Amino acid replacements in a nanobody designed against a Eubacteriales transcriptional regulator

The target is a transcriptional regulator from Eubacteriales, possibly a single domain of it: MAECKCISEQPRIFKKDVDLLGSDKLNKMSSVANALSDPIRLQILYLLKQHEDICTCEFQELLDLSQSKVSYHLKILLDAGLINREVIANWRHYSLIDKNILEKIEKLMS

The starting binder is a nanobody (VHH), numbered sequentially along the chain, as is the target: QVQLQESGGGLVQPGGSLRLSCAASGSISSIRFMGWYRQAPGKQRELVAAISSLGITKYADSVKGRFTISRDNAKNTVYLQMNSLKPEDTAVYYCTALSRREKRLYWGQGTQVTVSS

A model of the two together, with the target as the first chain:
Amino acid sequence: MAECKCISEQPRIFKKDVDLLGSDKLNKMSSVANALSDPIRLQILYLLKQHEDICTCEFQELLDLSQSKVSYHLKILLDAGLINREVIANWRHYSLIDKNILEKIEKLMS
Amino acid sequence: QVQLQESGGGLVQPGGSLRLSCAASGSISSIRFMGWYRQAPGKQRELVAAISSLGITKYADSVKGRFTISRDNAKNTVYLQMNSLKPEDTAVYYCTALSRREKRLYWGQGTQVTVSS
């Protein structure tokens, strides 16, 4: 019943004529954006671009972070679908899913 | 296939030192880690030290500060310098190499280290 009033007074848009993104797609986009919003996680992605894969203990040394902090950040990236994990002989190896992810982020900055 | 050749084991008194060597040959281009495991009588094998292709090292808590792992890239050889040896370091020491491409851990034949008065 209530009519939306805007400065331009152009009430040509009705709710039934609007296309919305599905909630699954919105949640996925939000998860990815959240994963990318931390300098430590961006540094993890940068290291994985430079090297084919990196293990948990290597991240600890390269980033000077505790195992728990490294695992926290890696889980966020993993859950967002930005990195893969593979266990070989009890070593956890991580790698990028999209090797161009940092290039894509840089384009947002242009 | 990766072949691993260890050397440098032996008998030493407590407080002494030994240097283990392990040369890798064969299909070595995909090796991500090289290192050492050990097995004492009646115990399971345990990681002692490893060095990655990026030069990052990892040590068991029981050997930190006493053992040093290093690598000679020209010879495809890793070394384990073992200082301040204790009787509890007595074990068979196995050189290992982790191949990323083949997704497996290769093992040497083992070399005995005995620390005893």

All structures, and all effects inferred by comparing their interfaces, are computed rather than measured.

The first step makes the replacement F33H in CDR1 of the binder, where Phe33 packs against the target's Cys55, Cys57, Glu58 and Trp91. F33H is predicted to disfavor binding relative to the starting design, which remains the baseline. His33 still reaches Cys55 and Trp91 but not Cys57 or Glu58. The smaller, more polar ring probably covers this patch less completely, and here it gains no hydrogen bond in return.

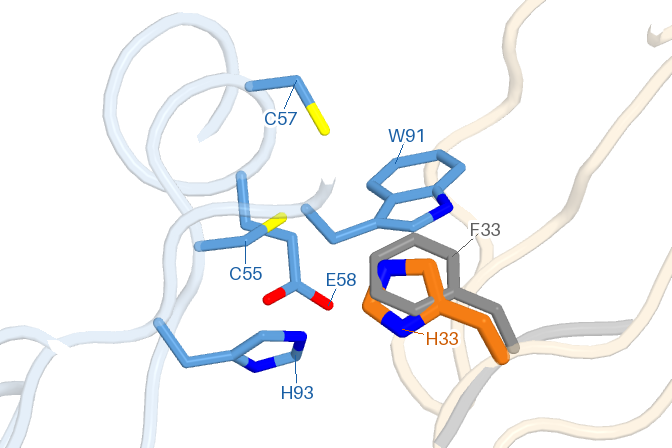
F33H beside Cys55, Cys57, Glu58, Trp91 and His93, with the old side chain in gray, the new one in orange and target residues in blue. Dashes in these pictures mark polar contacts in a single prediction; some don't hold up in repeat predictions, and the text doesn't count them.

The next step is I56L in CDR2. Ile56 lies against a helical stretch of the target, touching Glu58, Glu61 and Leu62. For predicted binding, I56L is very harmful, and the baseline stands. The complex cannot be modelled with confidence, so no new contacts can be assigned. Leucine matches isoelucine in size but branches farther from the backbone, suggesting that shape matters here beyond hydrophobicity.

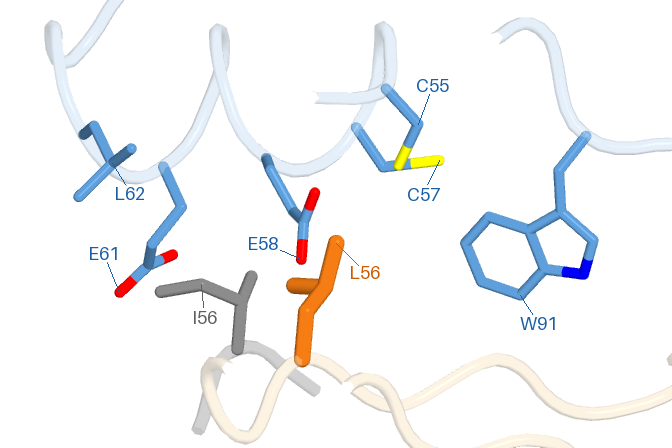
I56L with the target's Glu58, Glu61 and Leu62 among the nearby residues.

R32I replaces a CDR1 arginine that forms salt bridges with the target's Asp53 and Glu58, packs against Asp53 and donates a hydrogen bond to its backbone. In this mutant, predicted binding is greatly diminished, and the baseline is retained. No reliable binding mode emerges. Isoleucine has neither a charge nor a side-chain hydrogen bond donor, so it presumably leaves these acidic residues without a partner.

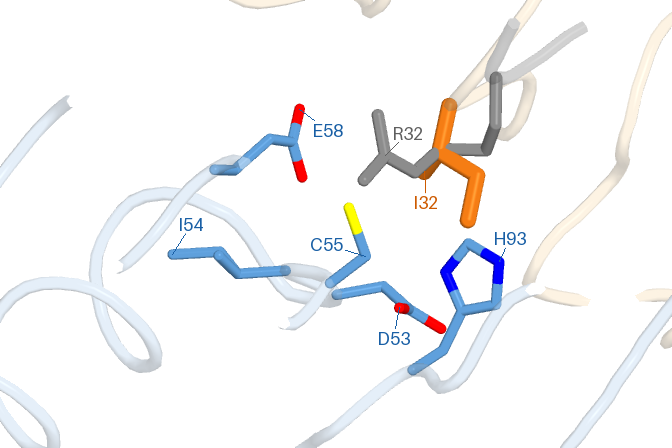
R32I near the target's Asp53, Glu58 and His93.

The following step combines F33H with I56V and K58Q in CDR2. Phe33 and Ile56 have the contacts described above, and Lys58 rests on the target's Trp91. Under these replacements, predicted binding is better, and all three enter the baseline. His33 packs against Cys55 and Trp91 and now hydrogen bonds to the target's His93. Val56 touches Cys57, Glu58 and Glu61, while Gln58 touches Cys57 and Trp91 and hydrogen bonds to the latter. The binder's framework Tyr37 gains a hydrogen bond to Asn90, and its Leu54 loses contact with His51. Since F33H alone is unfavorable, the gain apparently depends on one or both CDR2 replacements, which may cover Cys57 in place of the phenylalanine. Their contributions cannot be separated.

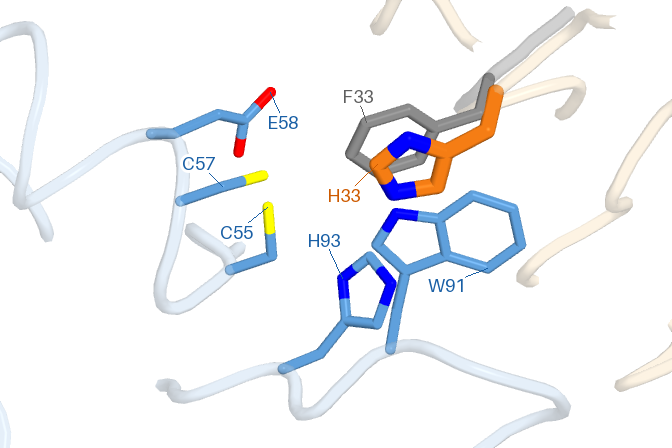
F33H with the target's Cys55, Cys57, Glu58, Trp91 and His93.

H33G, L54V and L105F are then made together. His33 contacts the target's Cys55, Trp91 and His93, Leu54 in CDR2 packs against Glu58, and Leu105 in CDR3 only grazes Ala89. The set is predicted to disfavor binding strongly and is not carried forward. The binder's position on the target becomes uncertain. Removing the ring at position 33 could leave a cavity, but the other replacements may also contribute.

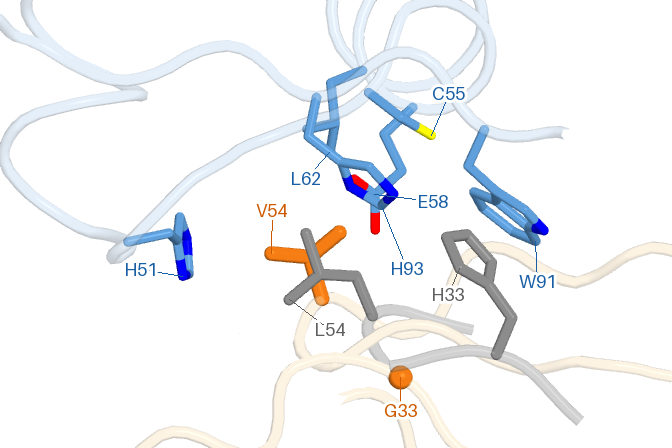
L54V and H33G near the target's His51, Cys55, Glu58, Trp91 and His93.

S99Y alters a CDR3 serine that has no persistent contact with the target. For predicted binding, S99Y is beneficial, and it joins the baseline. Tyr99 makes no persistent contact either, and the binder's Gln58 stops packing against Trp91 while keeping its hydrogen bond. The contacts do not explain the gain. One possibility is that the aromatic ring steadies CDR3, whose adjacent Leu98 and Arg100 do touch the target.

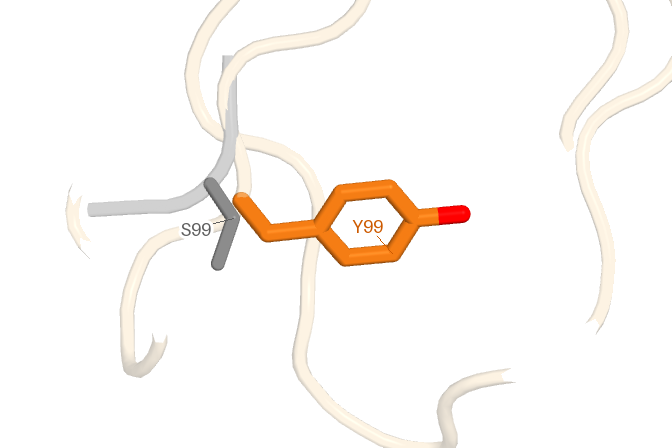
S99Y, with no target residue close enough to be drawn.

The next step joins R32S, S53K and V56A. In the baseline, Arg32 pairs with the target's Asp53 and Glu58 and packs against His93, Ser53 in CDR2 brushes Glu58, and Val56 lies on Cys57, Glu58 and Glu61. The triple mutant shows greatly diminished predicted binding and is set aside. Ser32 keeps only a marginal contact with His93, Lys53 forms no salt bridge, and Ala56 retains the neighbors of valine. The binder's Leu54 gains a backbone hydrogen bond with Glu58, but the His33–His93 and Tyr37–Asn90 bonds and the packing of Gln58 on Cys57 disappear. Loss of the arginine is a plausible cause, given R32I, although this step does not isolate it.

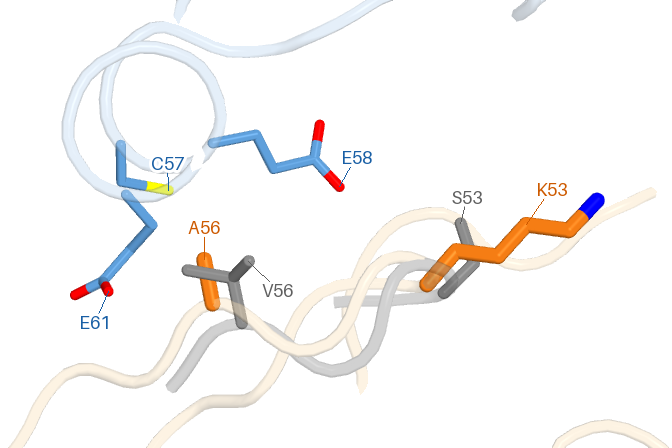
V56A and S53K beside the target's Cys57, Glu58 and Glu61.

R104D reverses the charge of a CDR3 residue that makes only glancing contact with the target's Ile88. Under R104D, predicted binding is much worse, and the baseline is unchanged. Asp104 is equally peripheral. The binder's Arg101 gains a salt bridge with Glu52, but Lys103 stops packing against Glu86 and Ile88, and Arg32 loses its bond to the Asp53 backbone. The effect seems indirect, perhaps arising from a shift in the loop.

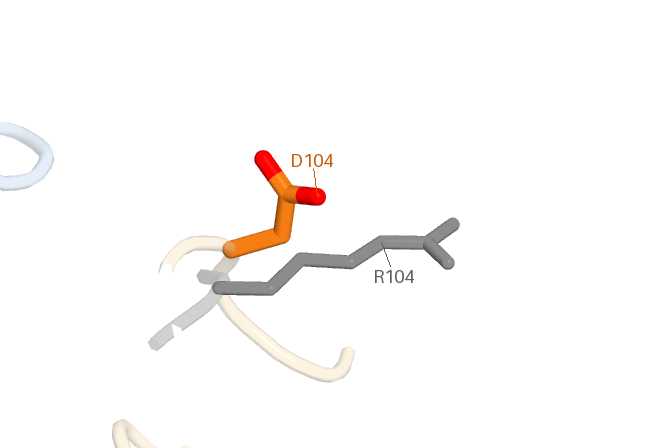
R104D, with no target residue within drawing range.

H33Y, L54I and L98A follow as one step. His33 sits against the target's Cys55, Trp91 and His93, Leu54 against Glu58, and Leu98 in CDR3 against the strand residues Ile88 and Trp91. Together the replacements are predicted to disfavor binding strongly, and none is kept. The model yields no dependable complex. Tyrosine may crowd position 33 and alanine may leave a hydrophobic surface uncovered, but no single replacement can be blamed.

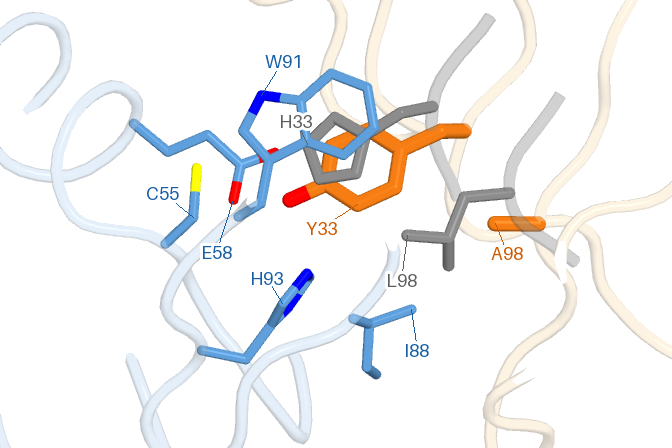
H33Y and L98A with the target's Cys55, Glu58, Ile88, Trp91 and His93.

R32H substitutes an imidazole for the arginine that bridges the target's Asp53 and Glu58. For predicted binding, R32H is very harmful, so Arg32 stays. His32 hydrogen bonds to Glu58 and His93 and packs against His93, but forms no salt bridge. The binder also loses the His33–His93 bond, the packing of Leu98 on Trp91 and the salt bridge from Arg100 to Glu52. A shorter, mostly neutral side chain apparently cannot supply the reach and charge that this acidic site favors.

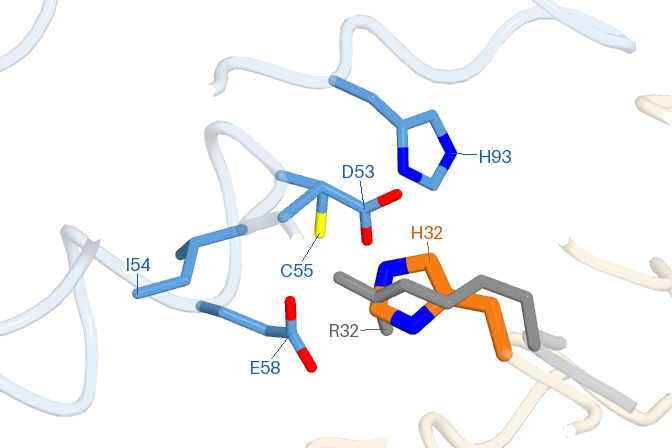
R32H near the target's Asp53, Glu58 and His93.

R104P places proline at the CDR3 position where arginine skims the target's Ile88. Predicted binding of this mutant is greatly diminished, and the baseline holds. Pro104 has no lasting target contact. The binder's Arg32 gains packing on Asp53 and a hydrogen bond to His93, whereas the Tyr37–Asn90, Leu98–Trp91 and Arg100–Glu52 contacts are lost. Together with R104D, this suggests that Arg104 supports the loop's conformation or its positive charge near an acidic surface, despite making little contact itself.

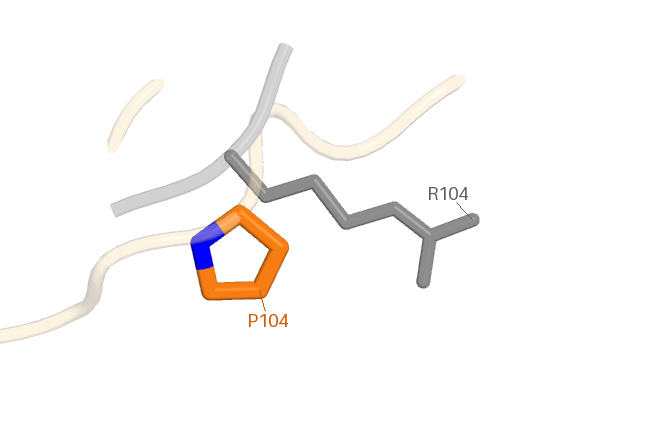
R104P, with no target residue near enough to appear.

R100K exchanges one basic residue for another in CDR3, where Arg100 forms salt bridges with the target's loop residues Glu52 and Asp53. Under R100K, predicted binding is essentially unaffected, and the baseline keeps arginine. Lys100 pairs with Glu52 but not Asp53. A long, positively charged side chain seems sufficient here, possibly because the binder's Arg32 already engages Asp53.

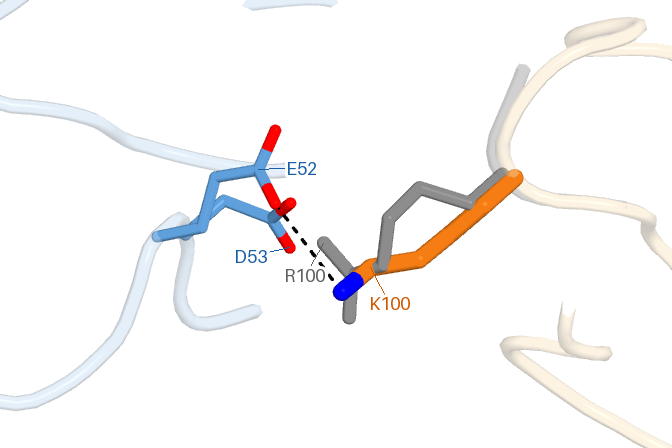
R100K beside the target's Glu52 and Asp53.

R32D puts an acid in place of the arginine paired with the target's Asp53 and Glu58. This CDR1 replacement is predicted to disfavor binding strongly and is not adopted. Asp32 packs against and hydrogen bonds to His93, but its negative charge lies close to Asp53 and Glu58. The His33–His93, Leu98–Trp91 and Arg100–Glu52 contacts vanish, as they do with R32H. Repulsion probably adds to the loss of the salt bridges, which appears costly even with neutral replacements.

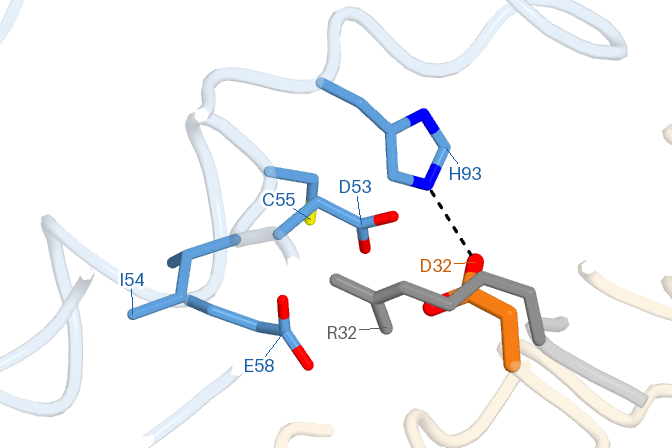
R32D near the target's Asp53, Glu58 and His93.

S52R enlarges a CDR2 serine that packs against and hydrogen bonds to the target's Glu58. For predicted binding, S52R is very harmful, and the baseline is retained. No trustworthy arrangement of the two proteins is found. Although arginine complements glutamate in charge, a site that suits a small hydroxyl group probably lacks room for it.

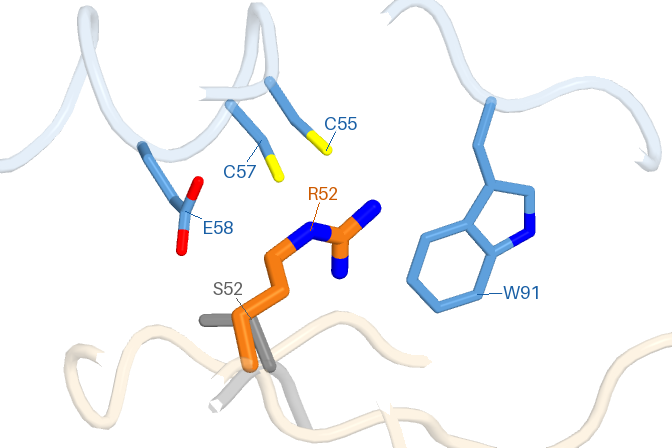
S52R with the target's Cys55, Cys57, Glu58 and Trp91.

L98W introduces a large aromatic ring where the binder's leucine packs against the target's Ile88 and Trp91. The mutant has greatly diminished predicted binding, so Leu98 remains. Trp98 touches Ile88 but not Trp91. The binder's His33 gains packing on His93 while losing Cys55, and Lys103 loses Ile88. The indole is probably too bulky to settle into the space that leucine fills.

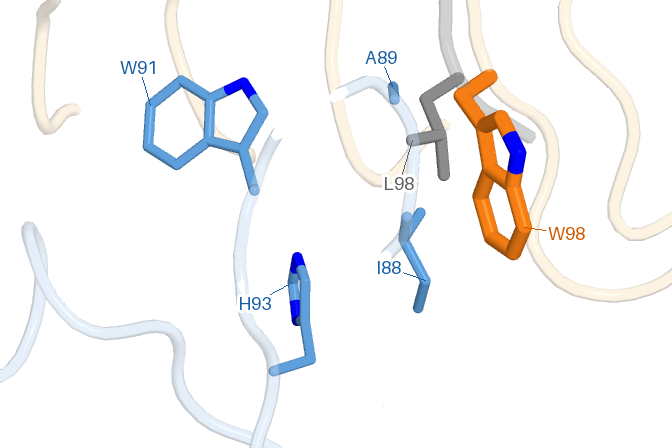
L98W with the target's Ile88, Ala89, Trp91 and His93.

L98I changes only the branching of the same side chain on the target's Ile88 and Trp91. Under L98I, predicted binding is much worse, and the baseline stands. Ile98 keeps both partners, and the binder gains packing of Arg32 on Asp53, His33 on His93 and Leu47 on Trp91. However, Arg32 loses its Glu58 salt bridge and its bond to the Asp53 backbone, and Arg100 loses Glu52. Branching next to the backbone may shift the binder enough to disturb these polar contacts.

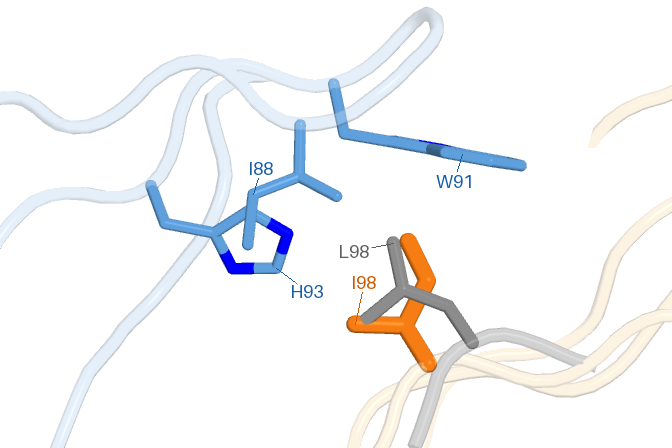
L98I with the target's Ile88, Trp91 and His93.

L98E brings a negative charge to the leucine's place against the target's Ile88 and Trp91. L98E is predicted to disfavor binding, though less severely than L98W or L98I, and is not kept. Glu98 leaves Trp91, packs against Ile88 and His93, and hydrogen bonds to His93, which loses its bond to the binder's His33. Arg32 pairs with Glu86 and gives up Glu58 and the Asp53 backbone. The flexible glutamate may partly compensate through its new bond, but leucine appears to fit best.

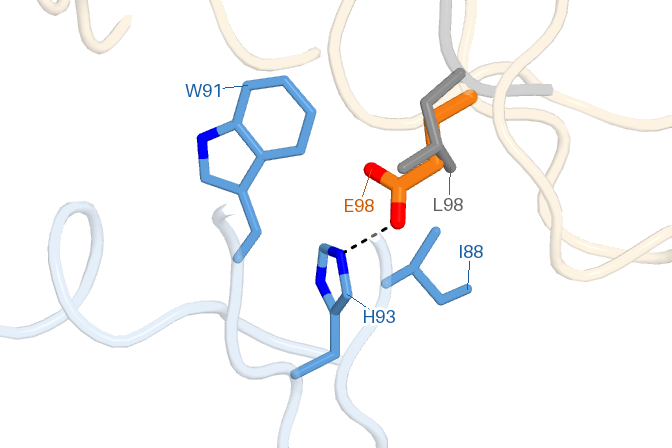
L98E with the target's Ile88, Trp91 and His93.

V56Y replaces the compact CDR2 valine lying on the target's Cys57, Glu58 and Glu61. For predicted binding, V56Y is very harmful, and the baseline is unchanged. Tyr56 keeps Cys57 and Glu58 but loses Glu61. The binder's Arg32 again trades Glu58 and the Asp53 backbone for Glu86, His33 gains packing on His93, and the Tyr37–Asn90 bond is lost. As with I56L, a side chain that branches farther out seems to sit poorly against this helix.

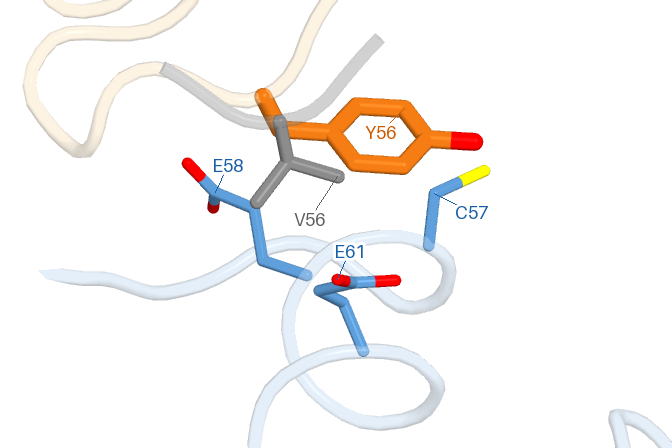
V56Y beside the target's Cys57, Glu58 and Glu61.

The best design overall carries F33H, I56V, K58Q and S99Y. It is predicted to bind far better than the starting design, with moderate confidence in the modelled interface.

Its sequence is: QVQLQESGGGLVQPGGSLRLSCAASGSISSIRHMGWYRQAPGKQRELVAAISSLGVTQYADSVKGRFTISRDNAKNTVYLQMNSLKPEDTAVYYCTALYRREKRLYWGQGTQVTVSS

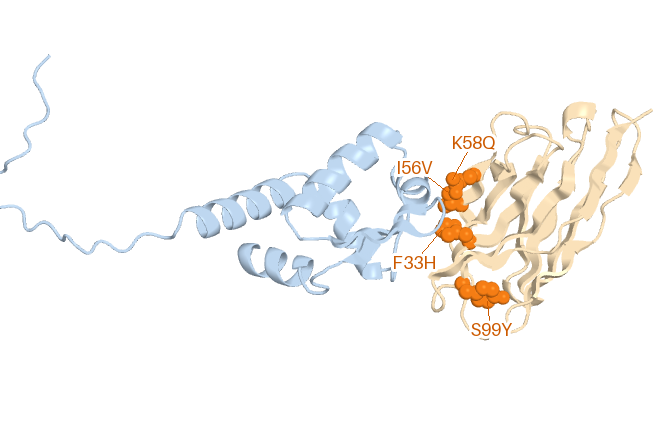
The final complex, with the target in pale blue, the binder in pale orange and the side chains that differ from the start as orange spheres.

The predictions favor a binder that meets this target's acidic residues with well-placed positive charges. Arginine at binder position 32 bridges Asp53 and Glu58, and none of the alternatives tried substitutes for it. Position 100 accepts arginine or lysine opposite Glu52, and the binder's Lys103 pairs with Glu86. Against the target's helix, the models favor a small hydrogen-bonding serine at position 52 and a compact, beta-branched residue at 56, with Leu54 resting on Glu58.

Around the target's Ile88 and Trp91, the predictions favor leucine at binder position 98. Histidine at 33 is favored only in the company of Val56 and Gln58, a setting in which His33, Gln58 and Tyr37 hydrogen bond to the target's His93, Trp91 and Asn90, respectively. Tyr99 and Arg104 are preferred despite little or no target contact. The changes predicted to be unfavorable, and so best avoided, are loss of the positive charge at 32 or 104, bulky residues at 52, 56 or 98, an acid at 98, and even the seemingly conservative exchange of leucine and isoleucine at 56 or 98.